A methionine lies on a strand of the DUF2911 domain-containing protein from Acidobacteriota, with more methionines and two lysines for neighbours. This partly greasy, partly charged surface is the target of an 89-residue helical minibinder. Nothing here is measured: both the structures and the outcomes are computed predictions.

Target sequence: MKKILLATVLGCCALGAAAQTMSTTHMTQEKDKQGAALPSPRMETSAMLGKAKITISYGSPSIKGREMSTLVPTGKIWRLGANEATSLTSSGDLMIGTQHVPAGSYTLFIMPTETGWMLAINKQTGQWGLTYDESQDLGRTPLKSATLPSSQEKLSISIEDIKGGMGQLHIKWGTVNASTMIMAH

Starting binder: GEGVDFLDEEDMEDLADIFVAEFRRAFPRGSDAEALRRFRREFARRVARALGVKFSEAEEEELFERLERALRRRPEYRDVVRRFFRALR

Folding the sequences together gives this model.
Amino acid sequence: MKKILLATVLGCCALGAAAQTMSTTHMTQEKDKQGAALPSPRMETSAMLGKAKITISYGSPSIKGREMSTLVPTGKIWRLGANEATSLTSSGDLMIGTQHVPAGSYTLFIMPTETGWMLAINKQTGQWGLTYDESQDLGRTPLKSATLPSSQEKLSISIEDIKGGMGQLHIKWGTVNASTMIMAH
Amino acid sequence: GEGVDFLDEEDMEDLADIFVAEFRRAFPRGSDAEALRRFRREFARRVARALGVKFSEAEEEELFERLERALRRRPEYRDVVRRFFRALR
Repeated sequence: MKKILLATVLGCCALGAAAQTMSTTHMTQEKDKQGAALPSPRMETSAMLGKAKITISYGSPSIKGREMSTLVPTGKIWRLGANEATSLTSSGDLMIGTQHVPAGSYTLFIMPTETGWMLAINKQTGQWGLTYDESQDLGRTPLKSATLPSSQEKLSISIEDIKGGMGQLHIKWGTVNASTMIMAH
Repeated sequence: GEGVDFLDEEDMEDLADIFVAEFRRAFPRGSDAEALRRFRREFARRVARALGVKFSEAEEEELFERLERALRRRPEYRDVVRRFFRALR
């Protein structure tokens, strides 16, 4: 019962409690400059944490039989997505893991380490996902690692277990489920 | 209320990490008991605000008892247990 607190949202949202306990995600097809469909769709994940509105926009690549060690190599910054850089916008100040994040817009990257993934929160916005300027990092926070019961083909980023202004930011791809608390304050 | 009951063990592990990070930032060298009590109260207020509740005195005590247990399971946090929890007893 503690993880399932029903919100009193009436109407078309019979799953209103689930929506208040989990982010929602909308997918759009991305196209190149010639109008052809890009292989990775654009995902927009959103949630309310208390009064803070959080939006995460990312390209969702598929593994397509490649090795995760090649896609996300230890010691090399990873774009956490496809195409344009993964963005985070928040209308309120946050704690993401141990990192204080003022209201605003950022891009997200992963630094894979021997002991797990670090989330890097970067002040540059609007860049292509392969552009990473470490001098623009606001900060970094470690993510907890768990193993998914089966490989997840497409990258997903979600906020789960929402309780008021607290939730769990999840990044899932392959067999990795990386997570940390995200809290509005 | 019952705001502390919304916090499961995963939440407590995360809050422990946040607490330690904030404590080390606030008190890199040392502290006195009044400063520690103020930090304790401010941290509890932040957690309560995030949950959308107010903590009673008993709920605040429960929060910190659970935080202390979480920290004690983590050898890397032994210094914080000594400098904060033991120091306030």

At the start, the binder's first helix lays D11, D14 and L15 against that methionine, M181, while its second helix meets target M166, M183 and H185. Each trial makes replacements in the best design so far, called the reference.

## Trial 1: D5→E + V47→A + L51→K

Can the D5→E + V47→A + L51→K variant out-bind the reference?

Result: No, it is predicted to fall short. In helix 2, L51 rests on target M166 and V47 grazes it. Both contacts disappear, as does loop residue D5's faint touch on target K2. The binder adopts a different pose, with K51 hydrogen-bonding to target N83 and leaning on W128. Losing nonpolar cover for M166 may be the cost, but the three effects cannot be separated.

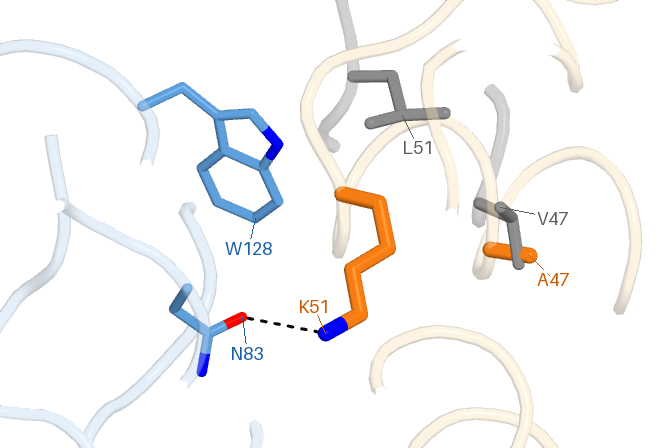
L51→K and V47→A, with the old binder laid onto the new pose: old side chains gray, new ones orange, and target N83 and W128 blue. In every panel, a dashed line is a polar contact in that particular model; the discussion ignores those that don't recur across predictions.

## Trial 2: E22→D

Does the E22→D variant bind the target less well than the reference?

Result: No, about as well in the prediction. The shorter acid in helix 1 trades a glancing contact with target M95 for a hydrogen bond to target H100. That brings no clear gain, so the reference stays.

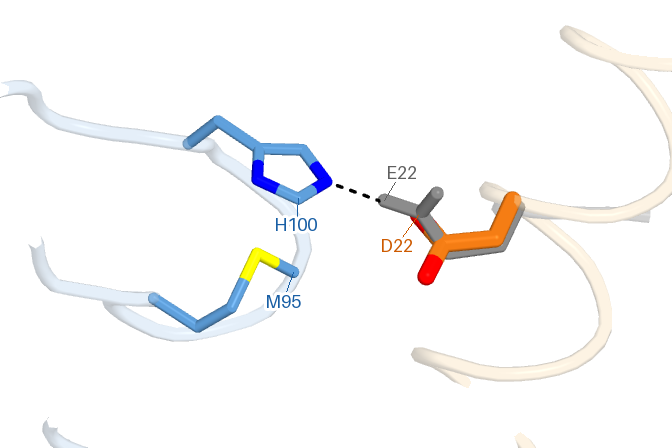
E22→D beside target M95 and H100.

## Trial 3: E10→L

Is E10→L affinity-enhancing, affinity-reducing or neutral?

Result: Strongly affinity-reducing, as modelled. E10, in helix 1, lies against target K144 and forms a salt bridge with it. With leucine, the binder has no reliable placement. The charge pair probably matters more than any repulsion between E10 and the target's nearby D161.

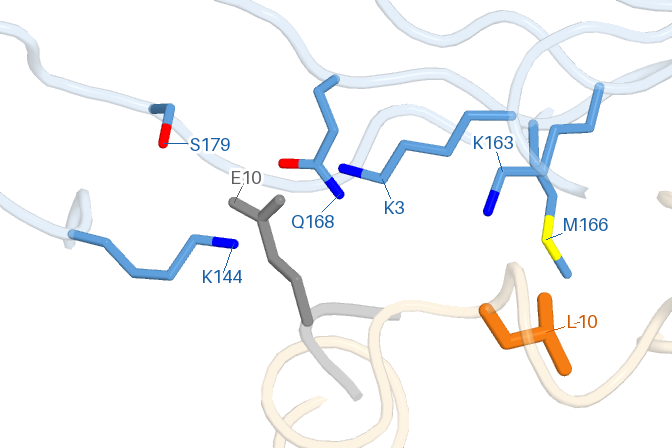
E10→L laid onto the earlier pose, among target K3, K144, K163, M166, Q168 and S179.

## Trial 4: L15→F

Can the L15→F variant bind more tightly than the reference?

Result: No, it is predicted to fall far short. L15 nestles against target M166 and M181, whereas the phenylalanine variant finds no convincing pose. Both side chains are hydrophobic, so the ring's size or shape is the likely problem.

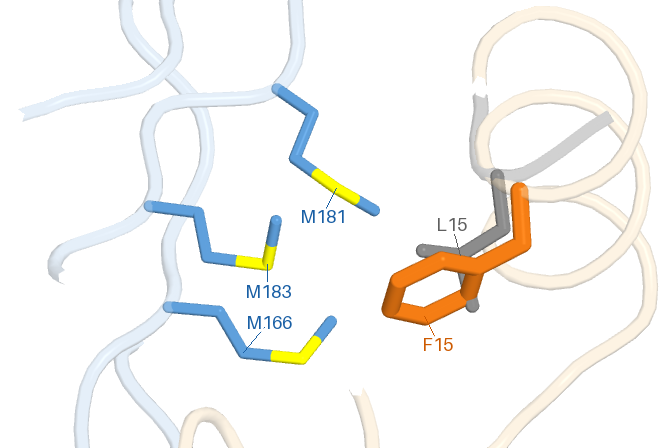
L15→F with target M166, M181 and M183.

## Trial 5: D14→S + D17→E + V47→I

Does the D14→S + D17→E + V47→I variant bind less well than the reference?

Result: Yes, its computed binding is weaker. Serine keeps D14's contact with target M181 but loses the salt bridge to K144 and the hydrogen bond to Q168. Binder position 17 still only brushes target T98, and position 47 moves from grazing target M166 to resting on M183. The lost polar bonds are plausible culprits, though no replacement is tested alone.

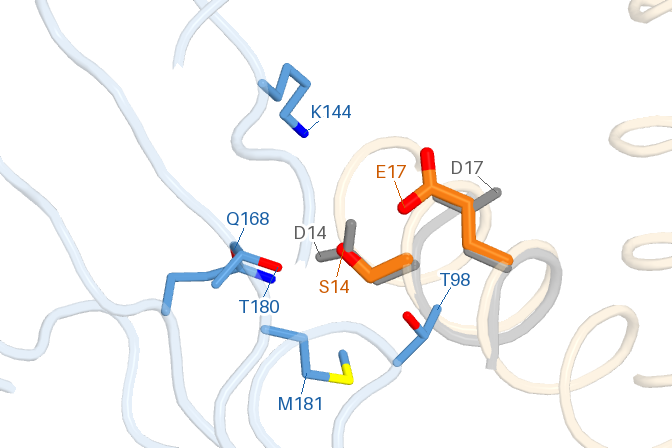
D14→S and D17→E near target T98, K144, Q168, T180 and M181.

## Trial 6: F6→E

Does F6→E enhance affinity, reduce it or leave it unchanged?

Result: It enhances predicted affinity, and the variant becomes the reference. This loop position gives up its packing against target L5 but keeps a backbone hydrogen bond to target K163. An acid may suit the lysine-rich surroundings, but no new contact explains the gain.

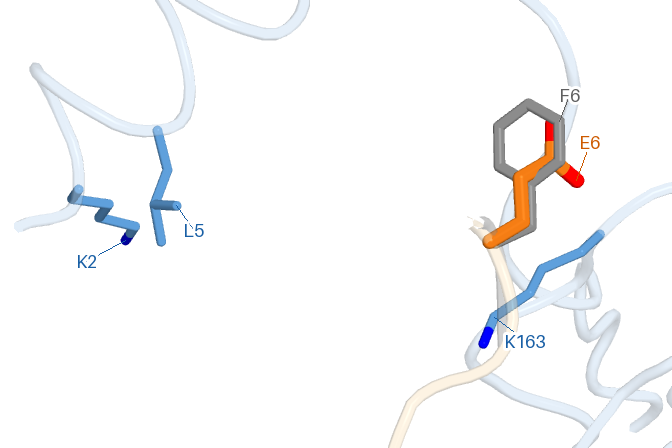
F6→E with target K2, L5 and K163.

## Trial 7: A33→L + R46→M + V81→A

Can the A33→L + R46→M + V81→A variant out-bind the reference?

Result: Yes, the prediction says it can, and all three replacements carry forward. In the reference, R46 of helix 2 only skims target M183 and H185; methionine settles against both. A flexible, uncharged chain plausibly suits these partners. Binder positions 33 and 81 make no lasting target contact before or after, but may still share the credit.

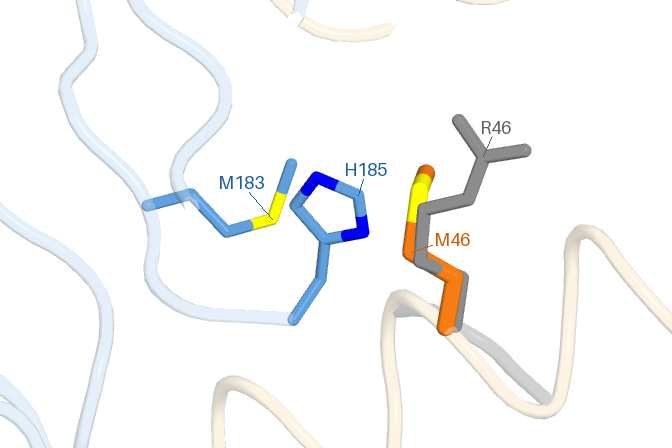
R46→M beside target M183 and H185.

## Trial 8: D11→E

Does the D11→E variant bind less well than the reference?

Result: Yes, less well as modelled. Glutamate preserves the salt bridge to target K163 and the contact with M181, and adds packing against K163. However, binder E10 stops packing against target K144, suggesting that the extra length disturbs its neighbour's fit.

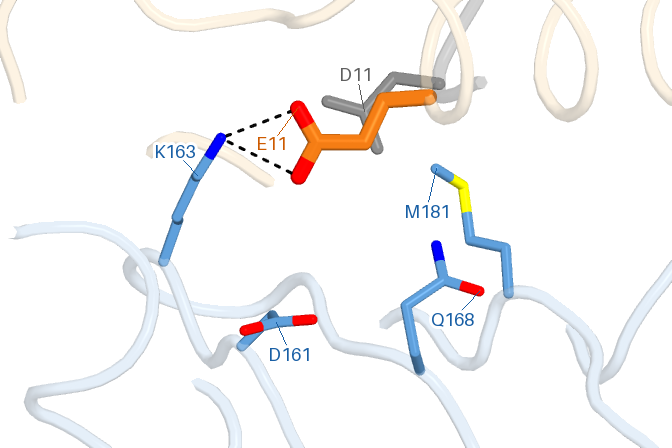
D11→E among target D161, K163, Q168 and M181.

## Trial 9: E10→D

Is E10→D affinity-enhancing, affinity-reducing or neutral?

Result: Affinity-reducing, by prediction. The charge remains, but the salt bridge and packing with target K144 dwindle to a marginal touch. Aspartate, one carbon shorter, apparently lacks the reach. Together with E10→L, this suggests that both charge and length matter here.

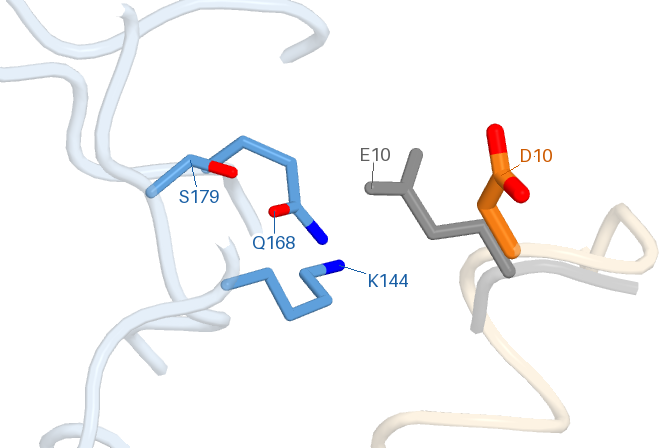
E10→D with target K144, Q168 and S179.

## Trial 10: M46→K

Can the M46→K variant out-bind the reference?

Result: No, it is expected to fall short. Lysine lies against target M183 and H185 as methionine does, so the contacts alone do not explain the drop. A positive charge may be unwelcome here, which would also fit the earlier gain when arginine is replaced.

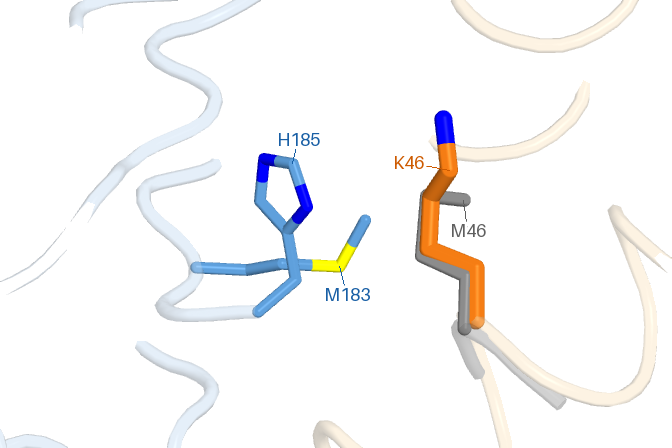
M46→K beside target M183 and H185.

## Trial 11: L15→K

Does the L15→K variant bind less well than the reference?

Result: Yes, far less well in the prediction. Leucine sits against target M181, and with lysine no dependable pose emerges. Burying a charge among methionines is probably costly. Since phenylalanine also fares badly, the position seems to need both nonpolar character and modest size.

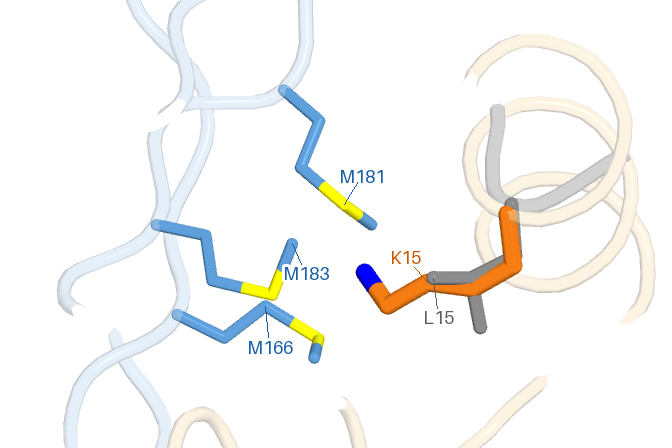
L15→K laid onto the earlier pose, with target M166, M181 and M183.

## Trial 12: D8→T

Does D8→T enhance affinity, reduce it or make no difference?

Result: It enhances computed affinity and joins the reference. Loop residue D8 forms salt bridges in the starting design, but by now merely grazes target K163, as does threonine. The changes lie elsewhere: binder E10 gains packing against target Q168, D11 hydrogen-bonds to that same glutamine, and D14 bonds to the backbone of target M181. Binder E6 loses its backbone bond to K163. The altered loop may let helix 1 seat more snugly.

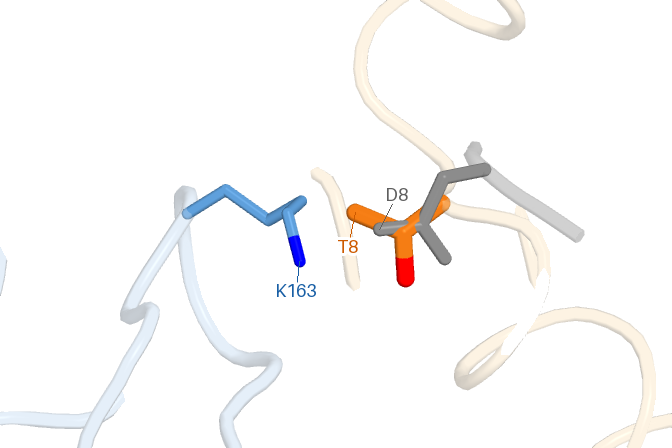
D8→T near target K163.

## Trial 13: D11→E

With T8 in place, can the D11→E variant out-bind the reference?

Result: No, it is again predicted to fall short. E11 keeps its contacts with target K163 and M181 but lacks aspartate's hydrogen bond to Q168. Binder E10 loses its packing against Q168, and D14 its bond to the M181 backbone. Binder E6 regains its bond to K163 and E10 escapes target D161, but these apparently do not compensate.

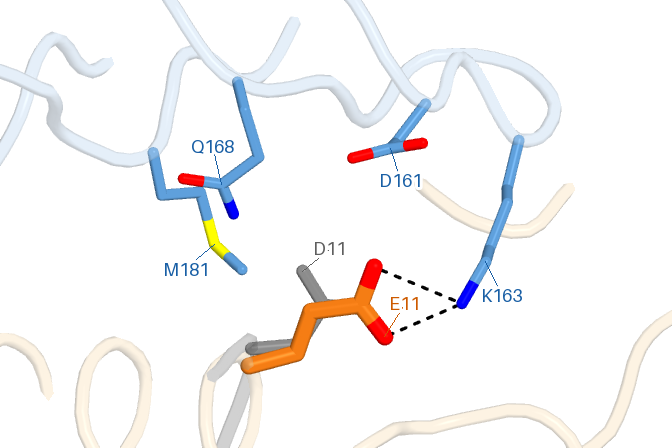
D11→E with target D161, K163, Q168 and M181.

## Trial 14: D14→N + R25→H + L51→M

Does the D14→N + R25→H + L51→M variant bind less well than the reference?

Result: Yes, its modelled binding is much weaker. Asparagine still bonds to target Q168 and touches M181, but loses the K144 salt bridge and the M181 backbone bond. Binder E10 also lets go of K144, which pairs with binder D17 instead. Position 51 keeps target M166 but loses K163, while position 25 has no stable target contact either way. Disrupted pairing around K144 is a likely cause, though D14→N is not isolated.

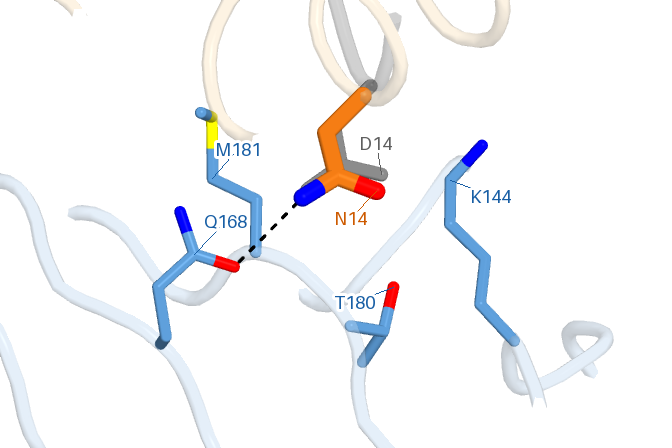
D14→N among target K144, Q168, T180 and M181.

## Trial 15: E76→Q

Is E76→Q affinity-enhancing, affinity-reducing or neutral?

Result: Neutral, as predicted. Neither side chain at this helix 4 position holds a contact with the target, which probably explains the indifference. The reference keeps E76.

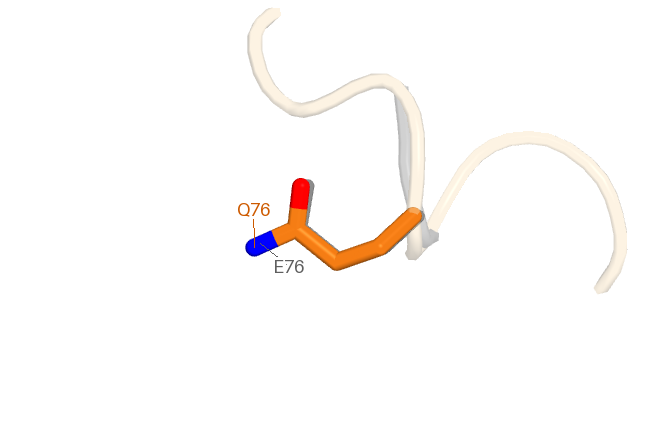
E76→Q, with no target residue close enough to draw.

## What this target wants

The best design carries F6→E + D8→T + A33→L + R46→M + V81→A. It is predicted to bind far better than the start, with a confidently modelled interface.

Final binder: GEGVDELTEEDMEDLADIFVAEFRRAFPRGSDLEALRRFRREFARMVARALGVKFSEAEEEELFERLERALRRRPEYRDVARRFFRALR

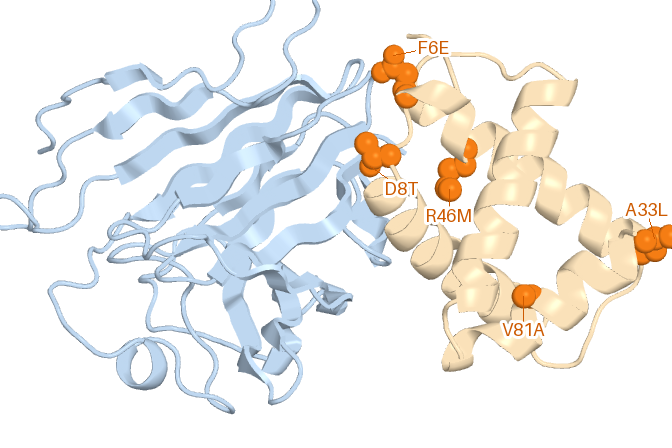
The final complex, with the target pale blue, the binder pale orange and side chains that differ from the start as orange spheres.

The predictions favor three acids on binder helix 1. Glutamate at 10 and aspartate at 14 share target K144, while aspartate at 11 pairs with target K163, and all three meet target Q168. Beside them, leucine at 15 covers target M181.

Nonpolar contacts complete the interface. Binder M46 lies on target M183 and H185, binder L7 and L51 on target M166, and binder I18 and A21 on target T98. Binder A50 adds a backbone hydrogen bond to target G165. In the binder's leading loop, the predictions prefer glutamate at 6 and threonine at 8, perhaps for indirect reasons.

They disfavor changing the acid's length at 10 or 11, leucine at 10, phenylalanine at 15, and lysine at 15 or 46. Removing the charge at 14 or replacing L51 also looks risky, although that evidence comes only from combined replacements.